# Editing a minibinder against MntR

The target is the transcriptional regulator MntR from Bacillota.

Target sequence: MTINESVENYLETILILSQKSPIVRSIDIATELNFKKSSVSVAMKNLREKEYITMTNEGYIHLTEAGQKIANMVYEKHTFLSGWLENLGVNDKTAAEDACRIEHVISNESFEAIKKYVNKNTRNINL

Starting binder: SITPEDYREDAREERRLARELRRLNRLLDRLPEGSPEAEAAGAELTETFYKERYLKRYLRKHA

Backbone model:
Amino acid sequence: MTINESVENYLETILILSQKSPIVRSIDIATELNFKKSSVSVAMKNLREKEYITMTNEGYIHLTEAGQKIANMVYEKHTFLSGWLENLGVNDKTAAEDACRIEHVISNESFEAIKKYVNKNTRNINL
Amino acid sequence: SITPEDYREDAREERRLARELRRLNRLLDRLPEGSPEAEAAGAELTETFYKERYLKRYLRKHA
Repeated sequence: MTINESVENYLETILILSQKSPIVRSIDIATELNFKKSSVSVAMKNLREKEYITMTNEGYIHLTEAGQKIANMVYEKHTFLSGWLENLGVNDKTAAEDACRIEHVISNESFEAIKKYVNKNTRNINL
Repeated sequence: SITPEDYREDAREERRLARELRRLNRLLDRLPEGSPEAEAAGAELTETFYKERYLKRYLRKHA
């Protein structure tokens, strides 16, 4: 799998861009990811066929409920893992870099287990 | 927390990585699918992608 074909990276990127602007187009995604417009256009066709996005006649991209669920999950993995690594004493740049790598390779099962463990122990410390 | 000098240095590196990503994408288009050269460029693209993505997110957090 080539990184410019990653469903997770595209859906997460659409989510992030939609937080900053009401309009997201293929060119905005290509600019954000530094991919060719042609590669992004192919990826958007595939996401549309999978019903993860819709596209208006003007080419405006919106996440479906299914696409939003995936994007939110990847975004949560990033935010949680980055914060957790910082709490363990990892500097914030290293934590951000490692979180970006881990969020796409860690299984949901392992992520949920880490989250459960961390939340249990953090709550006990902060009381 | 980040100094203006560190921010500018990181921003310069992010722009360099972004240019490298665009170069690697164009290189992959020219290489035969499945060739050793395409696989090496694909691996380099993946590494460069994550370096650029984290740095871009980091800079936006501290902008």

However plausible they look, all structures and binding effects here are computed, not measured.

## The second helix and the contacts around target Asn34

Design 1 changes binder tyrosine 50 to methionine. The tyrosine rests against target Ile3, Cys100 and His104. Introduced into the starting binder, our first incumbent, the edit produces a large loss in predicted binding and is dropped. No reliable pose emerges, suggesting that a flexible chain cannot replace this broad ring.

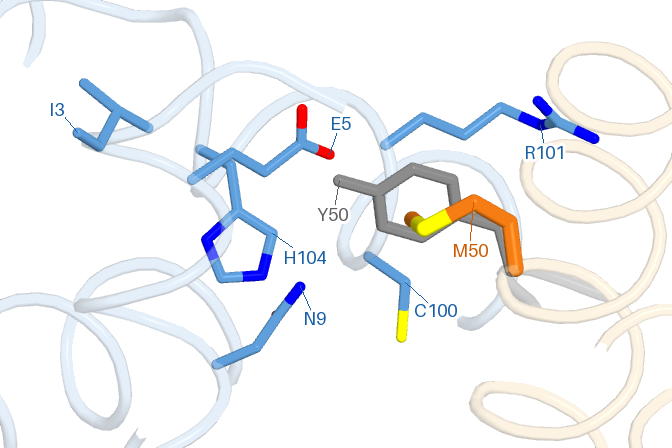
Tyrosine 50 to methionine, with the old side chain gray, the new one orange, and target residues including Ile3, Cys100 and His104 blue. In every panel, a dashed line is a polar contact in that particular model; the text counts only contacts that most of the models share.

Design 2 changes glutamate 52, which hydrogen-bonds to target Asn34, to isoleucine. This seems to hurt predicted binding badly, so the incumbent stays. The binder has no dependable placement; perhaps a greasy, beta-branched residue suits this polar helical site poorly.

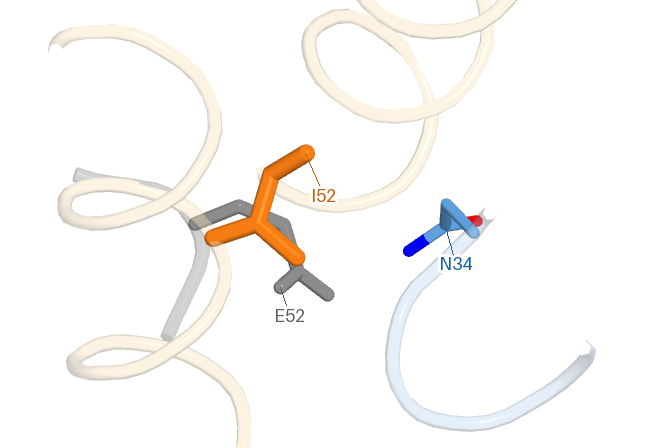
Glutamate 52 to isoleucine, beside target Asn34.

Design 3 changes arginine 57 to lysine. The arginine forms salt bridges with target Glu12 and Glu103, hydrogen-bonds to His78, and leans on His78 and Cys100. When you put lysine in, predicted affinity rises, making this the incumbent. Lys57 keeps both salt bridges and the His78 packing, so its slimmer tip may simply fit more easily.

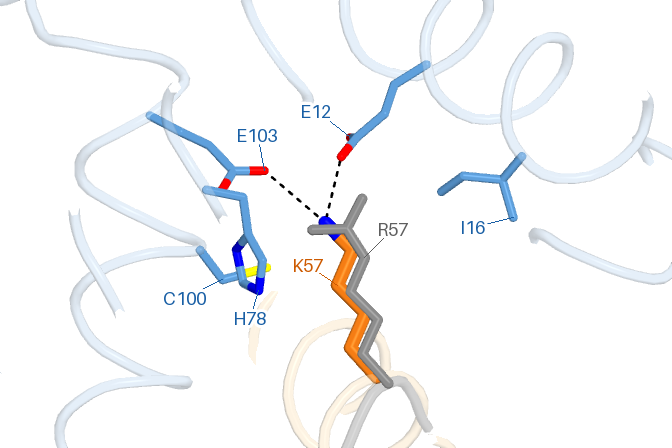
Arginine 57 to lysine, among target Glu12, His78, Cys100 and Glu103.

Design 4 changes arginine 22, a hydrogen-bond partner of target Asn34, to glutamate. In the incumbent, this produces a loss in predicted binding and is discarded. Glu22 finds no lasting partner, and new packing of binder Arg53 on target Leu33 apparently cannot make up for the missing bond.

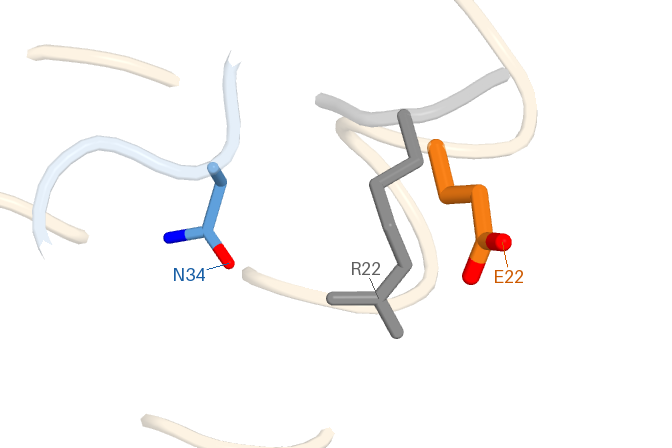
Arginine 22 to glutamate, with target Asn34.

Design 5 changes glycine 42, which has no regular target contact, to glutamate. The edit seems to help modelled binding and is carried forward. Glu42 now lies against target Thr2. That contact may contribute, as may the steadier helix you usually get by replacing glycine.

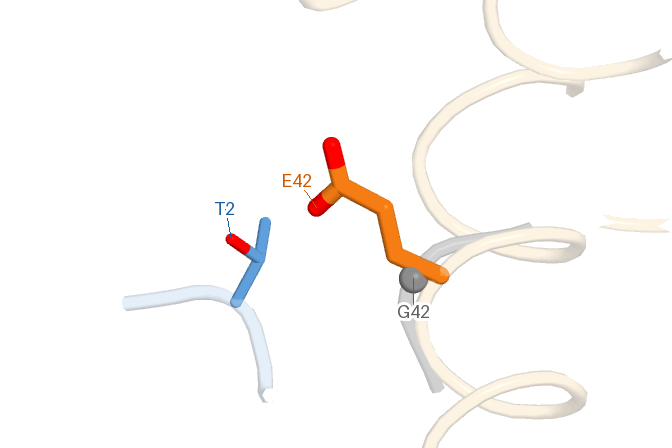
Glycine 42 to glutamate, beside target Thr2.

Design 6 changes asparagine 25 to alanine, lysine 51 to phenylalanine and lysine 57 to alanine. Asn25 hydrogen-bonds to the backbone of target Asn34, Lys51 grazes target Arg101, and Lys57 pairs with target Glu12 and Glu103 while touching His78 and Cys100. When you put all three in, predicted affinity falls steeply, and none is kept. No trustworthy pose results. Emptying position 57 is a plausible cause, but it cannot be separated from the other edits.

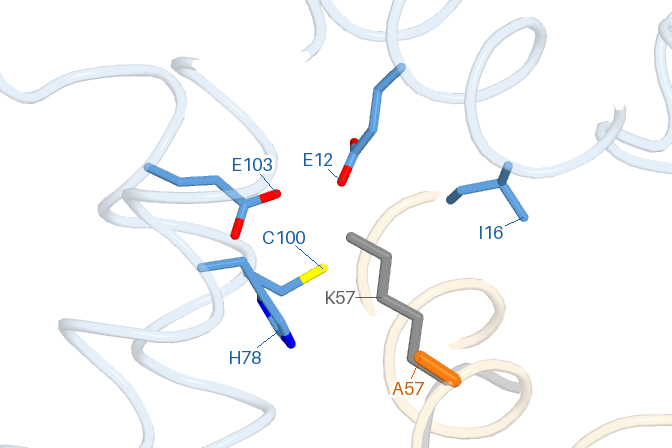
Lysine 57 to alanine, laid onto the earlier pose near target Glu12, His78 and Glu103.

Design 7 changes alanine 18, which just brushes target Asn34, to isoleucine. Introduced into the incumbent, it produces a large predicted loss in binding and is dropped. Ile18 does pack against Asn34, but binder Arg22 and Asn25 lose their hydrogen bonds there, and binder Asp29 stops packing against target Lys36. New contacts appear at target Met1 and Glu5, so the added bulk probably shifts the binder at the first helix's expense.

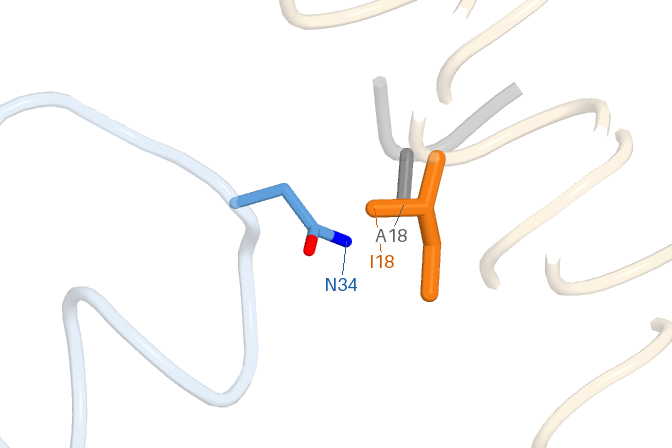
Alanine 18 to isoleucine, beside target Asn34.

## The central packing and its neighbours

Design 8 changes glutamate 42 to tyrosine, arginine 53 to glutamate and tyrosine 54 to histidine. Glu42 touches target Thr2, and Tyr54 covers target Ala96, Glu97 and Cys100. Arg53 forms a salt bridge with target Glu12, hydrogen-bonds to Thr13 and touches Cys100. The set seems to hurt predicted binding severely and is rejected. There is no convincing pose to inspect. Repulsion between binder Glu53 and target Glu12 is one suspect, though it is never tested alone.

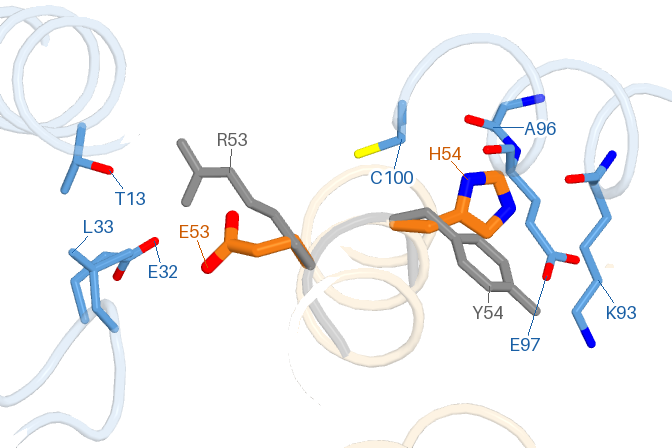
Arginine 53 to glutamate and tyrosine 54 to histidine, laid onto the earlier pose near target Thr13, Glu97 and Cys100.

Design 9 changes phenylalanine 49, nestled among target Ile3, Asn9, Leu33 and Phe35, to asparagine. When you make this edit, expected affinity falls sharply, so Phe49 stays. The complex cannot be placed with confidence, probably because a small amide leaves this mostly hydrophobic patch unfilled.

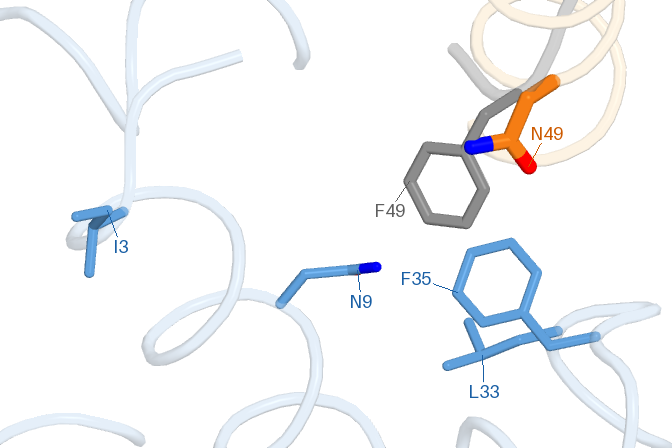
Phenylalanine 49 to asparagine, among target Ile3, Asn9, Leu33 and Phe35.

Design 10 changes glutamate 47 to aspartate, tyrosine 54 to glycine and lysine 57 to phenylalanine. Glu47 pairs with target Arg101, Tyr54 lies across target Ala96, Glu97 and Cys100, and Lys57 bridges target Glu12 and Glu103. Together the edits produce a gain in predicted binding, and all enter the incumbent.

Asp47 keeps the salt bridge to target Arg101 and adds a backbone hydrogen bond, though it sits near the like charge of target Glu97. Phe57 gives up the salt bridges and packs against target Ile16, His78 and Cys100. Gly54 hardly reaches the target, while binder Lys51 and Leu55 settle onto target Glu97 and Lys93, respectively. Binder Asn25 and Tyr50 lose hydrogen bonds, and Asp29 loses packing. Removing one ring may make room for the other, but no single edit can be credited.

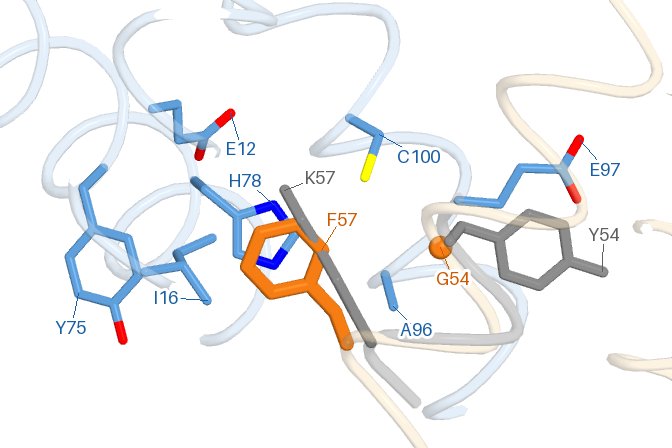
Lysine 57 to phenylalanine and tyrosine 54 to glycine, with target Ile16, His78, Ala96 and Cys100.

Design 11 changes leucine 21, which rests on target Asn34, to phenylalanine. This seems to hurt computed binding greatly, and the leucine stays. No clear pose is found. As at position 18, there may be little room for extra bulk beside this target loop.

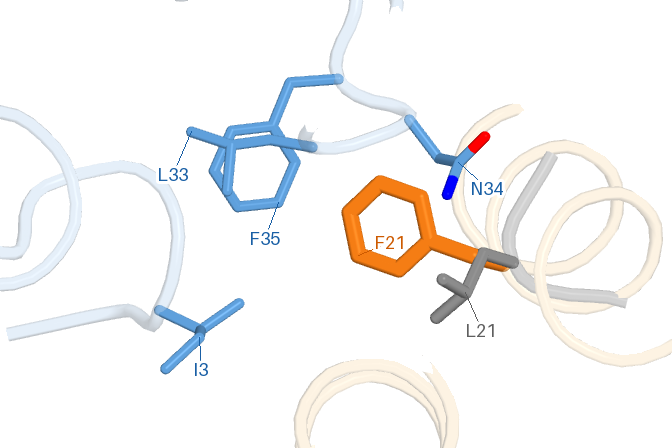
Leucine 21 to phenylalanine, laid onto the earlier pose near target Leu33, Asn34 and Phe35.

Design 12 changes tyrosine 50 to tryptophan, glycine 54 to aspartate and phenylalanine 57 to histidine. Tyr50 contacts target Ile3, Cys100, Arg101 and His104; Gly54 skims target Ala96, Glu97 and Cys100; Phe57 meets target Ile16, His78 and Cys100. When you put these in, predicted affinity falls a long way, and the incumbent stands. Without a reliable pose, crowding at 50, an acid beside target Glu97 and weaker packing at 57 all remain guesses.

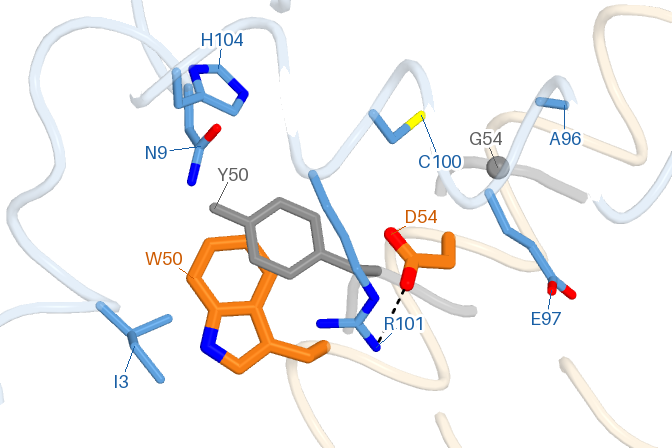
Tyrosine 50 to tryptophan and glycine 54 to aspartate, with target Ile3, Glu97, Cys100 and His104.

## The flanks near target Glu32 and Lys93

Design 13 changes glutamate 52 to arginine and tyrosine 58 to glutamate. Glu52 hydrogen-bonds to target Asn34, and Tyr58 lies on target Asp92 and Lys93. Introduced into the incumbent, the pair produces about no net change in predicted binding and is not adopted. Arg52 bonds to the backbone of target Glu32, while binder Lys56 loses its bond there. Glu58 packs against target Asp92 and Ala96 but faces the negative charges of Glu86 and Asp92. Gains and losses may cancel, or both sites may be tolerant.

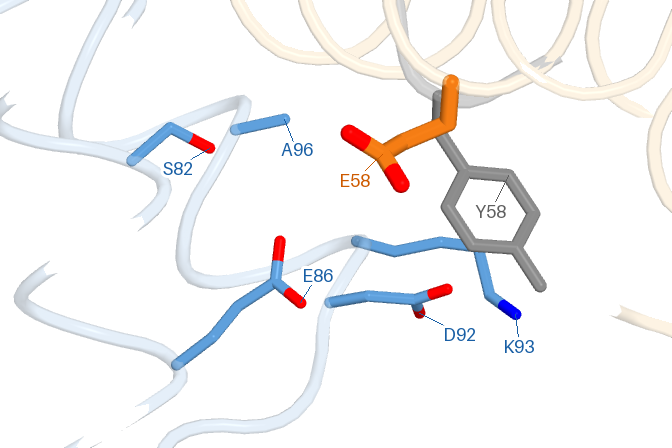
Tyrosine 58 to glutamate, near target Glu86, Asp92, Lys93 and Ala96.

Design 14 changes leucine 45, which touches target Ile3, to glutamine, and glutamate 52, bonded to target Asn34, to histidine. The pair seems to help predicted binding and becomes part of the incumbent. Gln45 has no persistent contact and His52 only grazes target Glu32 and Asn34, so their own contacts do not explain the gain. It may be indirect: binder Asn25 regains its bond to target Asn34 and touches Lys36, and binder Tyr50 bonds again to target Asn9, although binder Lys56 loses a hydrogen bond.

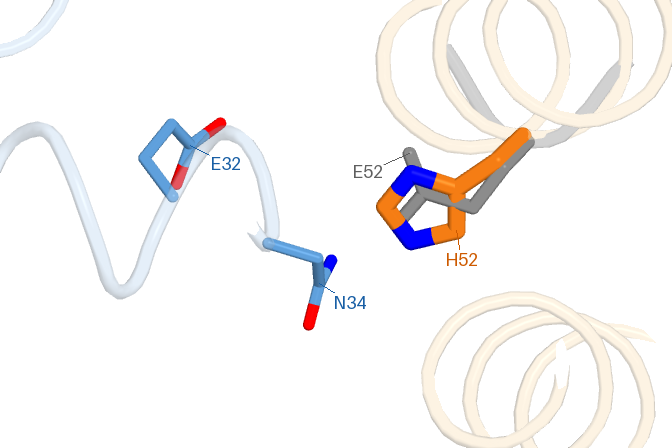
Glutamate 52 to histidine, beside target Glu32 and Asn34.

Design 15 changes leucine 55 to lysine and phenylalanine 57 to leucine. Leu55 rests on target Lys93, and Phe57 sits among target Ile16, Tyr75, His78 and Cys100. When you put both in, modelled affinity falls, so neither is kept. Leu57 retains only target His78, and Lys55 brings positive charge close to target Lys93. Either could outweigh the new contacts made by binder Tyr58 and Arg60.

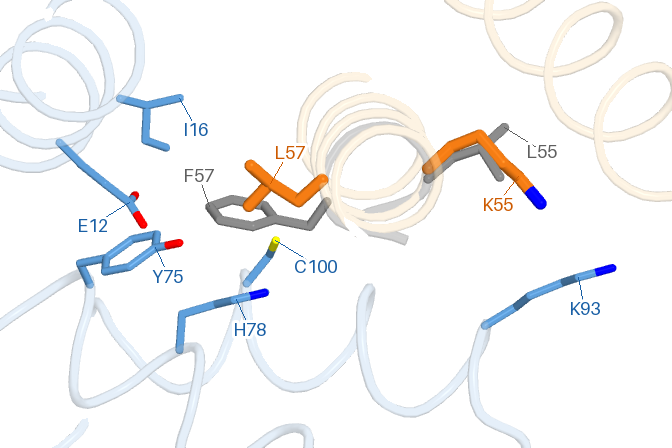
Phenylalanine 57 to leucine and leucine 55 to lysine, with target Ile16, Tyr75, His78 and Lys93.

Design 16 changes binder glutamate 5 to alanine, glutamate 9 to arginine and tyrosine 58 to phenylalanine. Neither glutamate has a stable target contact, while Tyr58 lies on target Asp92 and Lys93. The edits produce essentially no change in predicted binding, and the incumbent stays. Ala5 and Arg9 remain unengaged, and Phe58 keeps the same packing, suggesting that the hydroxyl is dispensable.

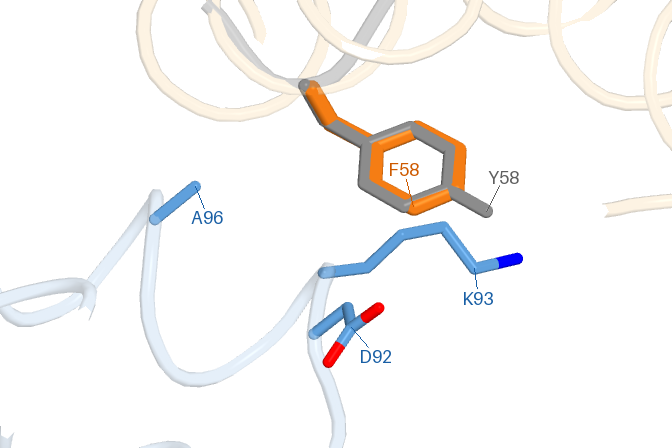
Tyrosine 58 to phenylalanine, near target Asp92, Lys93 and Ala96.

## The whole interface

The best overall is design 14, predicted to bind far better than the start, with a confidently modelled interface. It carries Glu42, Gln45, Asp47, His52, Gly54 and Phe57.

Final binder: SITPEDYREDAREERRLARELRRLNRLLDRLPEGSPEAEAAEAEQTDTFYKHRGLKFYLRKHA

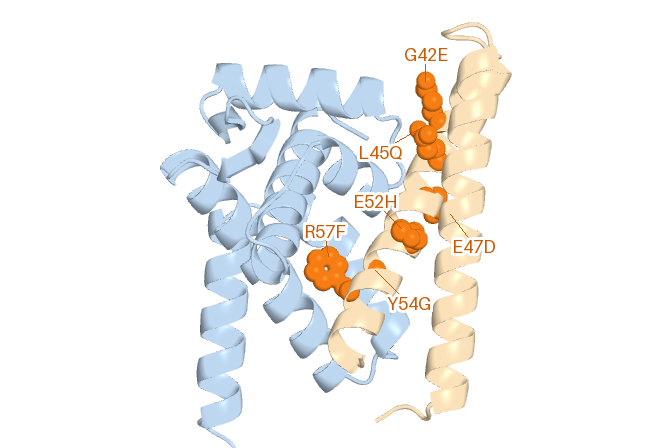
The final complex, with the target pale blue, the binder pale orange, and side chains that differ from the start as orange spheres.

The predictions favor a row of aromatic rings on the binder's second helix: Phe49 against target Leu33 and Phe35, Tyr50 against target Cys100 and His104, and Phe57 against target Ile16, Tyr75 and His78. Single edits support the first two; Phe57 is favored in company with Gly54 and Asp47. Around them, the preferred designs keep complementary charges, pairing binder Arg53 with target Glu12 and binder Asp47 with target Arg101. Glutamate is favored over glycine at binder position 42, position 52 accepts several polar residues, and 58 appears tolerant.

Near target Asn34, the predictions favor keeping binder Ala18, Leu21 and the hydrogen-bonding Arg22. They argue against extra bulk at 18 or 21, isoleucine at 52 and loss of the central rings, and, less certainly, against an acid at 53 or a positive charge at 55.